Interviewer: The target is eukaryotic translation initiation factor 3 subunit B from Saccharomyces cerevisiae: GPLGSDQYIVVNGAPVIPSAKVPVLKKALTSLFSKAGKVVNMEFPIDEATGKTKGFLFVECGSMNDAKKIIKSFHGKRLDLKHRLFLYTMKDVERYNSDD

The starting minibinder is: MIEKIGKILRKRLDKKTLKELRKLLKELAEALEKGDEKRVEEIYDKLMDLQEEIFKRYGQKTFEIVKEVLEMIRNAKTPEEKKEIAKEAFEELQ

Predicted starting complex, target first:
Amino acid sequence: GPLGSDQYIVVNGAPVIPSAKVPVLKKALTSLFSKAGKVVNMEFPIDEATGKTKGFLFVECGSMNDAKKIIKSFHGKRLDLKHRLFLYTMKDVERYNSDD
Amino acid sequence: MIEKIGKILRKRLDKKTLKELRKLLKELAEALEKGDEKRVEEIYDKLMDLQEEIFKRYGQKTFEIVKEVLEMIRNAKTPEEKKEIAKEAFEELQ
């Protein structure tokens, strides 16, 4: 599918942070998710009006199996007291949005 | 802001989903009024589960509208402010 969607995850529930802080959060989440499956890259969309992340991110995984393992391990799990993560395949997100 | 969001959600969500969202927001306001922190946490968890269902059923645009209301409540500085936002939200979802 578009964007190689079987190896990509959308993560909702992430903190909203200034773009300058993204490298720190990216390293922390990469370390966390790597416990369950291979992480190749992460991208944090930025709200241009505020200069902050939008509270979600994209994760490129090593394989569809890596993506499934990461989702199974972390979907619904608490990142901290204020943030609980929800993870979806990009394929499912594309399907959800096609009904929009 | 809440009024506009309420109009959009009444248009986009089915009656069952609106009823559940309104119910949880009302219960959140009541728990905040009573200072019942354990109940507040339980209701936030249920709201997060409902957000997941909304995302899956209605897509990201509708999910983001609901998330905005919940973020306004979460980011308010005091329990009284959180309660007032939650109350305004559930009143707009009838």
């Amino acid at each position: 599918g578009p964007l190689g969607s079987d190896q990509y995850i959308v993560v909702n529930g992430a903190p909203v942070i200034p773009s300058a802080k993204v490298p720190v959060l990216k390293k922390a989440l990469t370390s966390l998710f790597s416990k369950a499956g291979k992480v190749v890259n992460m991208e944090f969309p930025i709200d241009e009006a505020t200069g902050k992340t939008k509270g979600f991110l994209f994760v490129e995984c090593g394989s569809m199996n890596d993506a499934k393992k990461i989702i199974k391990s972390f979907h619904g799990k608490r990142l901290d007291l204020k943030h609980r993560l929800f993870l979806y395949t990009m394929k499912d997100v594309e399907r959800y949005n096609s009904d929009d | 802001m809440i009024e506009k969001i309420g109009k959009i959600l009444r248009k986009r969500l089915d009656k069952k989903t609106l009823k559940e969202l309104r119910k949880l927001l009302k219960e959140l306001a009541e728990a905040l009024e009573k200072g019942d922190e354990k109940r507040v946490e339980e209701i936030y968890d249920k709201l997060m589960d409902l957000q997941e269902e909304i995302f899956k059923r209605y897509g990201q645009k509708t999910f983001e509208i609901v998330k905005e209301v919940l973020e306004m409540i979460r980011n308010a500085k005091t329990p009284e402010e959180k309660k007032e936002i939650a109350k305004e939200a559930f009143e707009e979802l009838q």

Designer: All structures and binding effects here come from computed models of the complex, not from measurements.

Interviewer: What does E52S, in the binder's third helix, do?

Designer: E52 has no known partner, since the starting design has no reliable placement on the target. The change is predicted to impair binding. The serine variant also lacks a placement, so contacts offer no explanation.

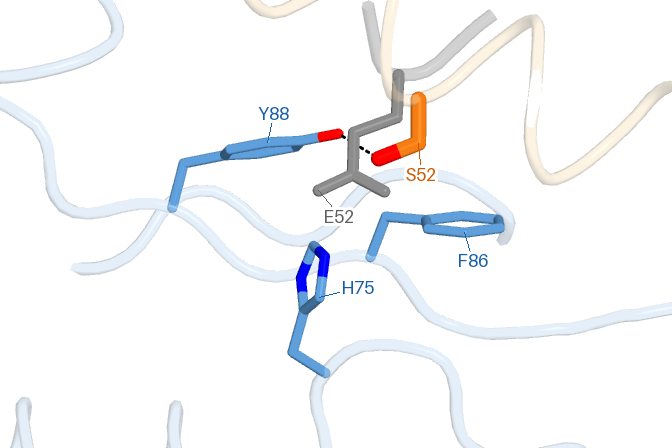
E52S near target H75, F86 and Y88, with the old side chain gray, the new one orange and target residues blue. Dashes in these pictures mark polar contacts in a single prediction; only those that persist from model to model count as bonds in the text.

Interviewer: And M48R and Y58D in helix 3, with K67Q in helix 4?

Designer: None of the old residues has dependable contacts. Together the changes are predicted to impair binding. The complex stays uncertain, and none can be singled out.

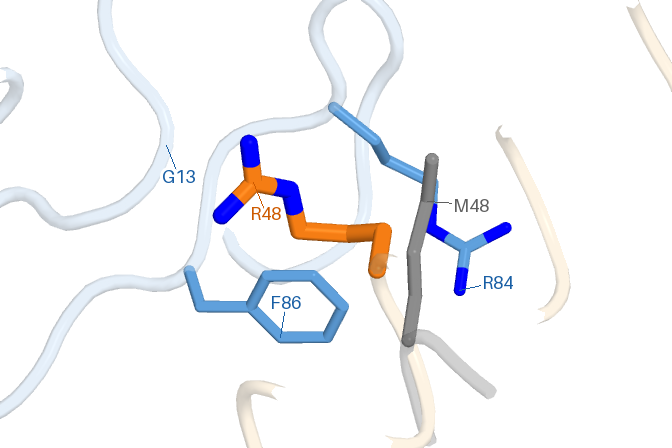
M48R with target G13, R84 and F86.

Interviewer: What about E41N and E52D in helix 3, plus V69I in helix 4?

Designer: Again the original contacts are unknown. Predicted binding stays about the same, still without a settled position, so we keep the starting design.

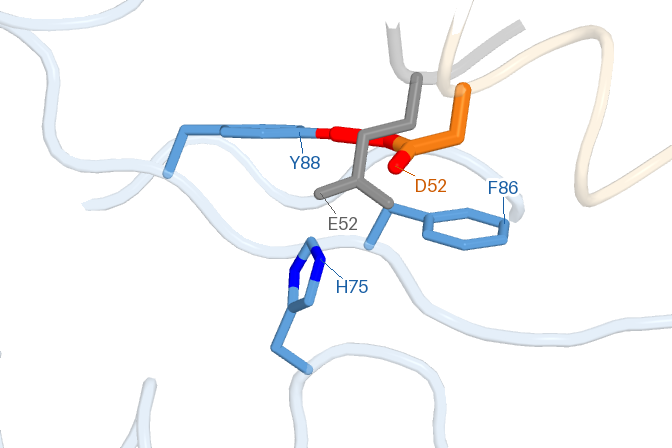
E52D beside target H75, F86 and Y88.

Interviewer: How does K61M, in helix 4, fare?

Designer: K61 has no established partner. Trading its charge for a hydrophobic side chain is predicted to impair binding, for reasons the uncertain model can't show.

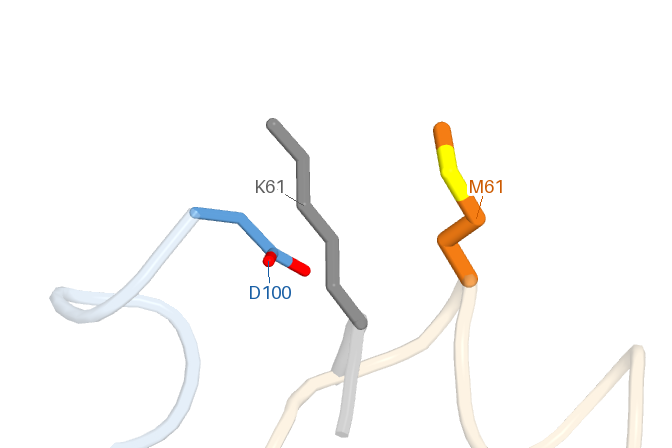
K61M near target D100.

Interviewer: And F55L, in helix 3?

Designer: I can't assign contacts to F55 either. Replacing its ring with leucine is expected to impair binding, and the binder remains unplaced.

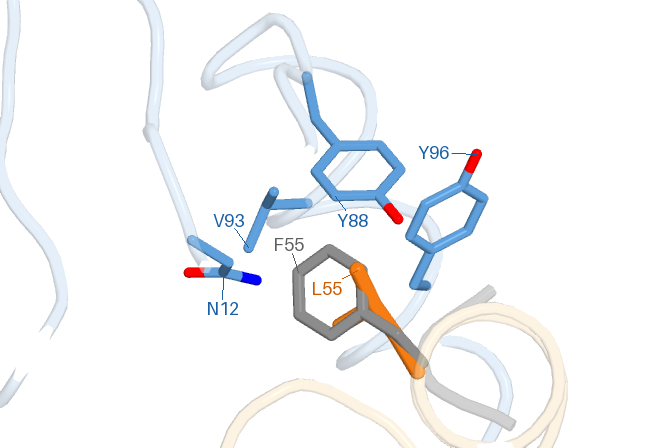
F55L with target N12, Y88, V93 and Y96.

Interviewer: What happens with R74N, in helix 4?

Designer: R74 has no trustworthy contacts. This change is predicted to improve binding, and the binder now takes a defined position. N74 rests against target loop residue K82, with a backbone hydrogen bond between them. Removing a long, positive side chain beside that lysine may relieve repulsion. This becomes the best design so far.

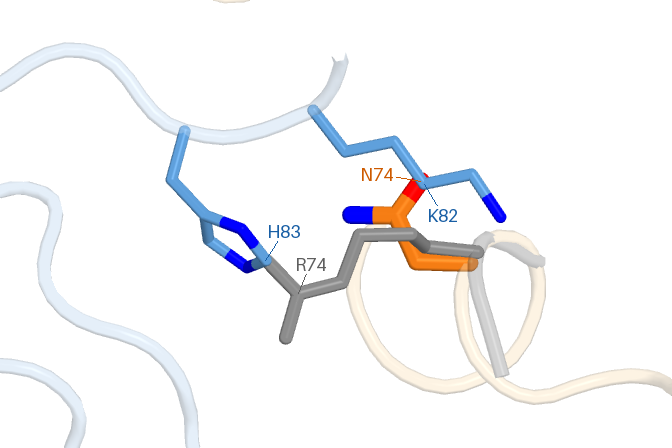
R74N at target K82 and H83, with the old binder laid onto the new pose.

Interviewer: What does E52S do in that design?

Designer: Here E52 lies against target strand residues F86 and Y88 and hydrogen-bonds to Y88. Serine is predicted to impair binding severely, and the defined position is lost. It is probably too short to reach the tyrosine or cover the rings.

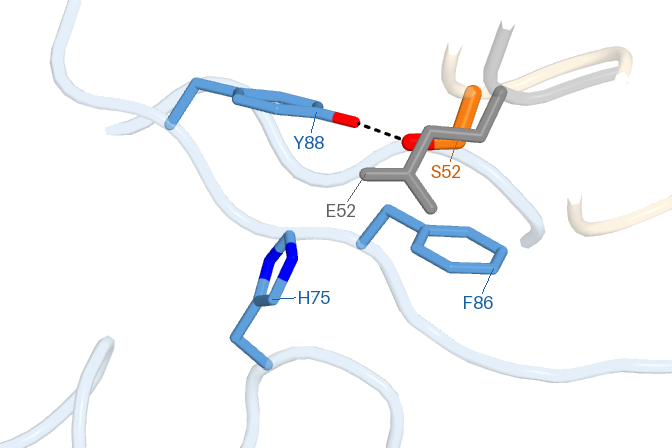
E52S beside target H75, F86 and Y88.

Interviewer: How about F55Y, G59S and N74V together?

Designer: Binder F55 nestles against target Y88, V93 and Y96. G59, in the loop between helices 3 and 4, grazes target N97, and N74 meets target K82. A large impairment of binding is predicted, with no reliable complex. An added hydroxyl, a stiffer loop or the lost asparagine could each contribute.

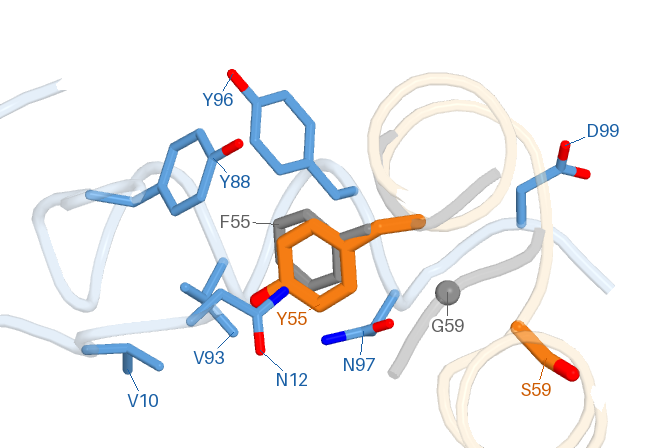
F55Y and G59S near target residues including Y88, V93, Y96 and N97.

Interviewer: And D45Y, E52F and G59L?

Designer: D45, in helix 3, forms salt bridges with target R78 and R84. E52 contacts target F86 and Y88, and G59 brushes target N97. The set is predicted to impair binding greatly, leaving the binder unplaced. Losing both acids plausibly matters, but their effects can't be separated from the glycine's.

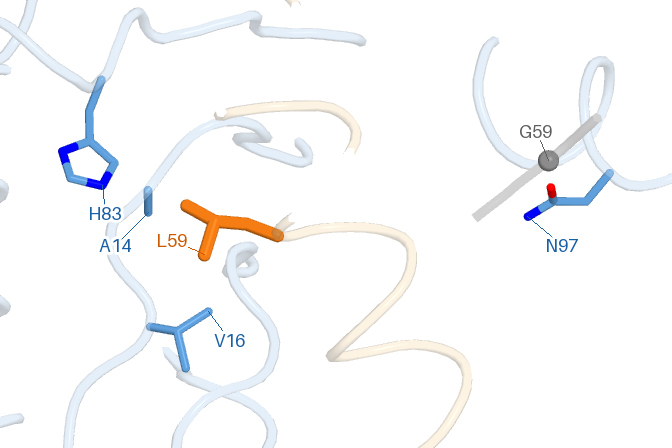
G59L with target A14, V16, H83 and N97, the variant laid onto the earlier design's pose.

Interviewer: What about E52Y alone?

Designer: It replaces the glutamate that meets target F86 and bonds to Y88. The models predict sharply impaired binding and no dependable arrangement. Since small serine also fares badly, the site seems to need glutamate's particular reach and hydrogen bonding.

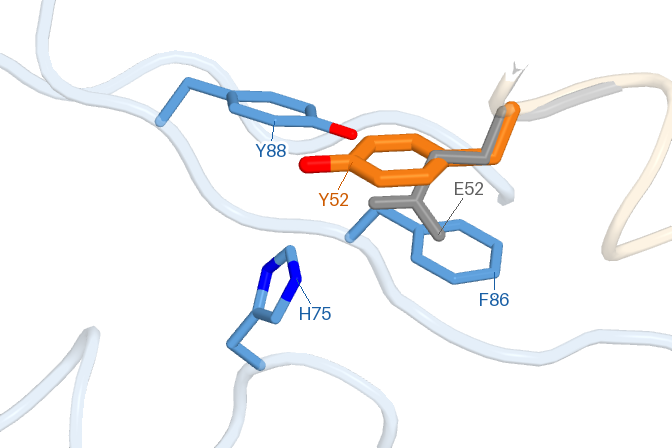
E52Y near target H75, F86 and Y88, the variant laid onto the earlier design's pose.

Interviewer: What does Q60R, at the start of helix 4, do?

Designer: Q60 hydrogen-bonds to target N12, leans on target F56 and has a backbone hydrogen bond with target N97. Arginine is predicted to improve binding while keeping all of those. Binder E52 gains a hydrogen bond to target N12, though binder E64 leaves target K54 and binder K67 loses its bonds to the backbone of target G13 and A14. That mixed exchange doesn't clearly explain the gain. We carry R60 forward with N74.

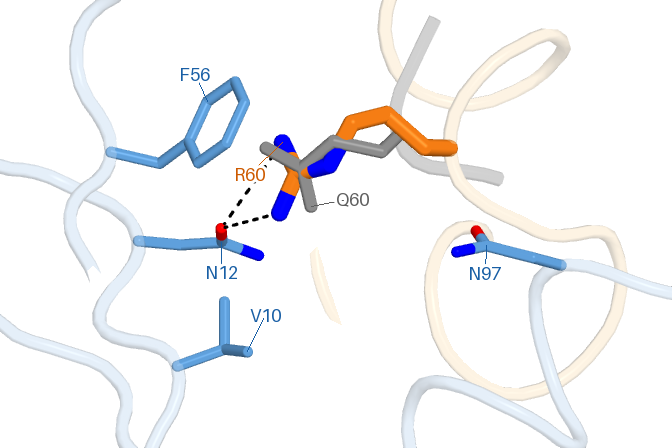
Q60R among target V10, N12, F56 and N97.

Interviewer: And R60Y from there?

Designer: R60 holds those contacts with target N12, F56 and N97. Tyrosine is predicted to impair binding heavily, and no reliable placement survives. Perhaps the rigid ring fits poorly with its present neighbors.

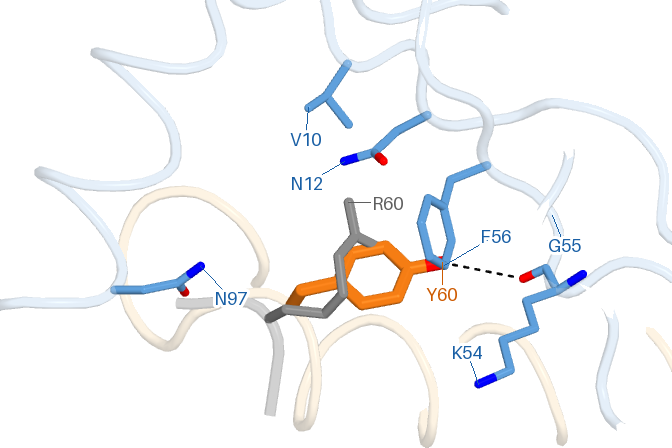
R60Y with target residues including V10, N12, F56 and N97.

Interviewer: How does Y58R, at the end of helix 3, turn out?

Designer: Y58 only skims target D99. Even so, the change is expected to impair binding greatly, and the complex becomes uncertain. So light a contact doesn't explain that; the ring might support the binder's own fold.

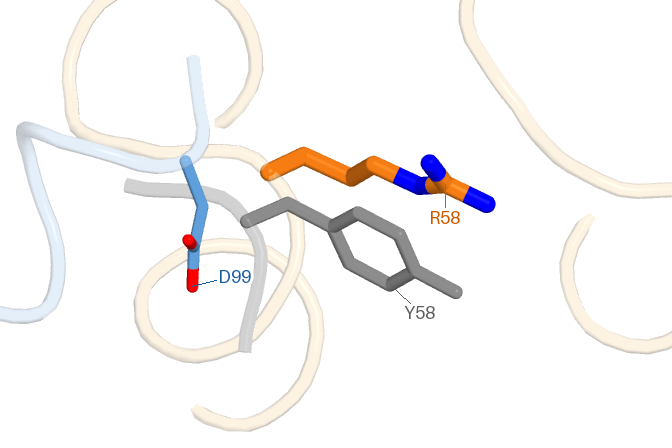
Y58R near target D99.

Interviewer: What about Q51R, R60Y and K67H together?

Designer: Q51, in helix 3, has no consistent partner. R60 meets target N12, F56 and N97, and K67 hydrogen-bonds to the backbone of target K54. This combination is predicted to improve binding greatly, making it the best design so far.

Y60 now lies against target V10, N12, F56 and V93 and hydrogen-bonds to N12. H67 sits on target G13 and G55 and bonds to the backbone of A14, while R51 lightly touches target G13, R84 and F86. Binder F63 gains packing against target G55 and F56, and binder E64 returns to target K54.

Since R60Y alone is unfavorable, the tyrosine apparently depends on one or both accompanying changes. Compact histidine may let helix 4 settle closer to the target's glycines, but no single change can take the credit.

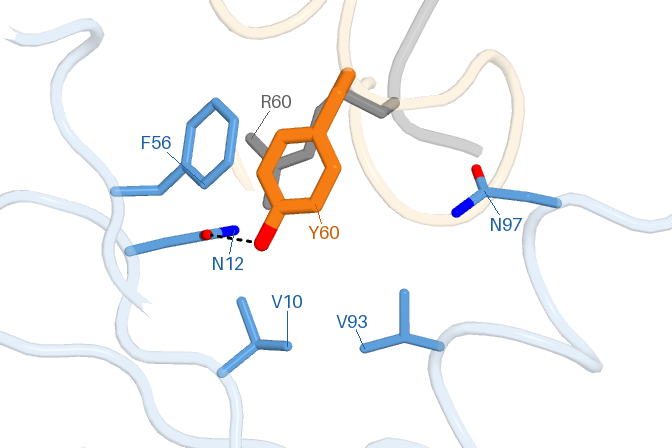
R60Y among target V10, N12, F56, V93 and N97.

Interviewer: What does M48A, in helix 3, do?

Designer: M48 rests on target R84. With alanine, predicted binding is essentially unchanged. A48 touches target F86 instead, and binder D45 gains a backbone hydrogen bond with target R84, which may compensate. The best design so far keeps methionine.

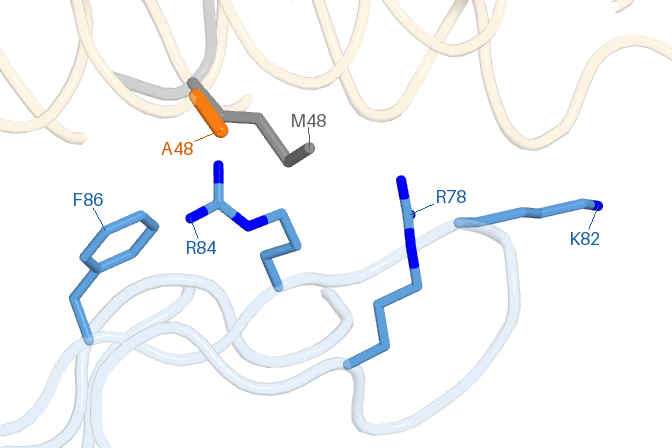
M48A with target R78, K82, R84 and F86.

Interviewer: And F55A?

Designer: F55 sits against target Y88, V93 and Y96. Removing its ring is predicted to impair binding severely, and the binder loses its placement. Alanine probably leaves that hydrophobic patch uncovered, which also fits the earlier result with leucine.

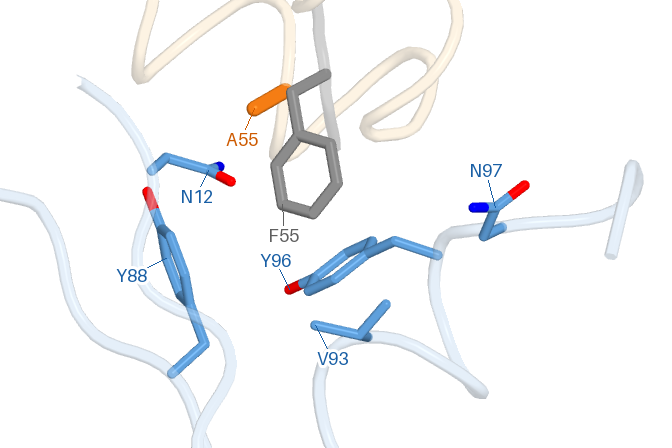
F55A near target N12, Y88, V93, Y96 and N97.

Interviewer: What about E52P?

Designer: E52 now hydrogen-bonds to target N12 and Y88 and presses against N12 and F86. Proline is predicted to impair binding strongly, with no dependable complex. It can't make those side-chain bonds and probably distorts helix 3.

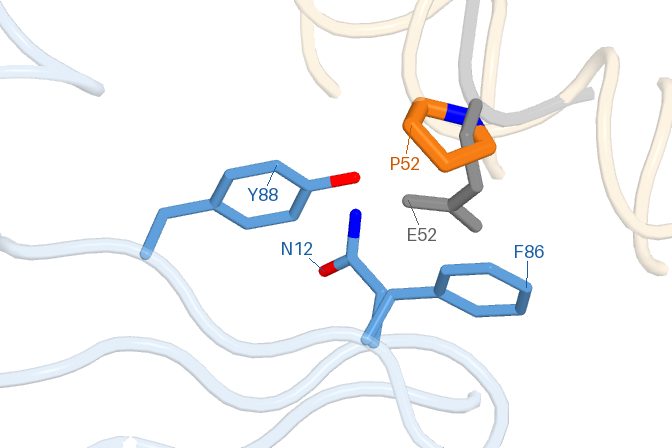
E52P with target N12, F86 and Y88, the variant laid onto the earlier design's pose.

Interviewer: Which design is best overall?

Designer: The one carrying Q51R, Q60Y, K67H and R74N relative to the start. It has a confidently modelled interface and far better predicted binding: MIEKIGKILRKRLDKKTLKELRKLLKELAEALEKGDEKRVEEIYDKLMDLREEIFKRYGYKTFEIVHEVLEMINNAKTPEEKKEIAKEAFEELQ

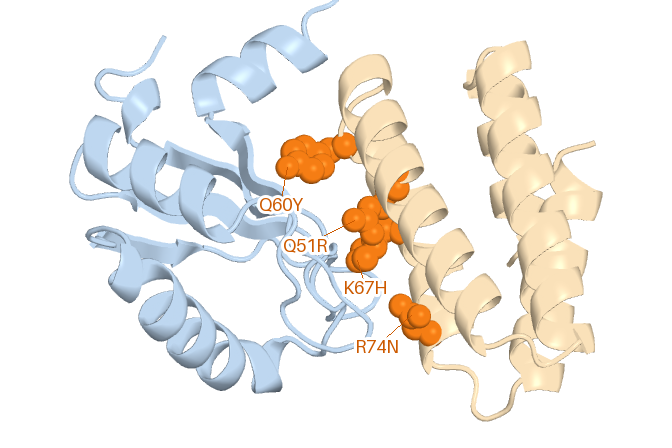
The final complex, with the target pale blue, the binder pale orange and side chains differing from the start as orange spheres.

Interviewer: What does this target want from a binder?

Designer: Along helix 3, the predictions favor glutamate at 52, bonding to target N12 and Y88, and phenylalanine at 55, covering target Y88, V93 and Y96 with help from binder K56. Acidic D45 and D49 pair with target R84, and D45 also with R78, though neither is tested alone. Position 48 tolerates alanine.

Along helix 4, they favor tyrosine at 60 against target V10, N12, F56 and V93, when accompanied by R51 and H67. Binder F63, E64 and H67 cover the target's stretch from K54 to F56, and binder E71 hydrogen-bonds to target H83 and the V16 backbone. Beside target K82, neutral asparagine at 74 is preferred to arginine.

They argue against serine, aromatics or proline at 52, smaller side chains at 55, arginine at 58, and introducing tyrosine at 60 on its own.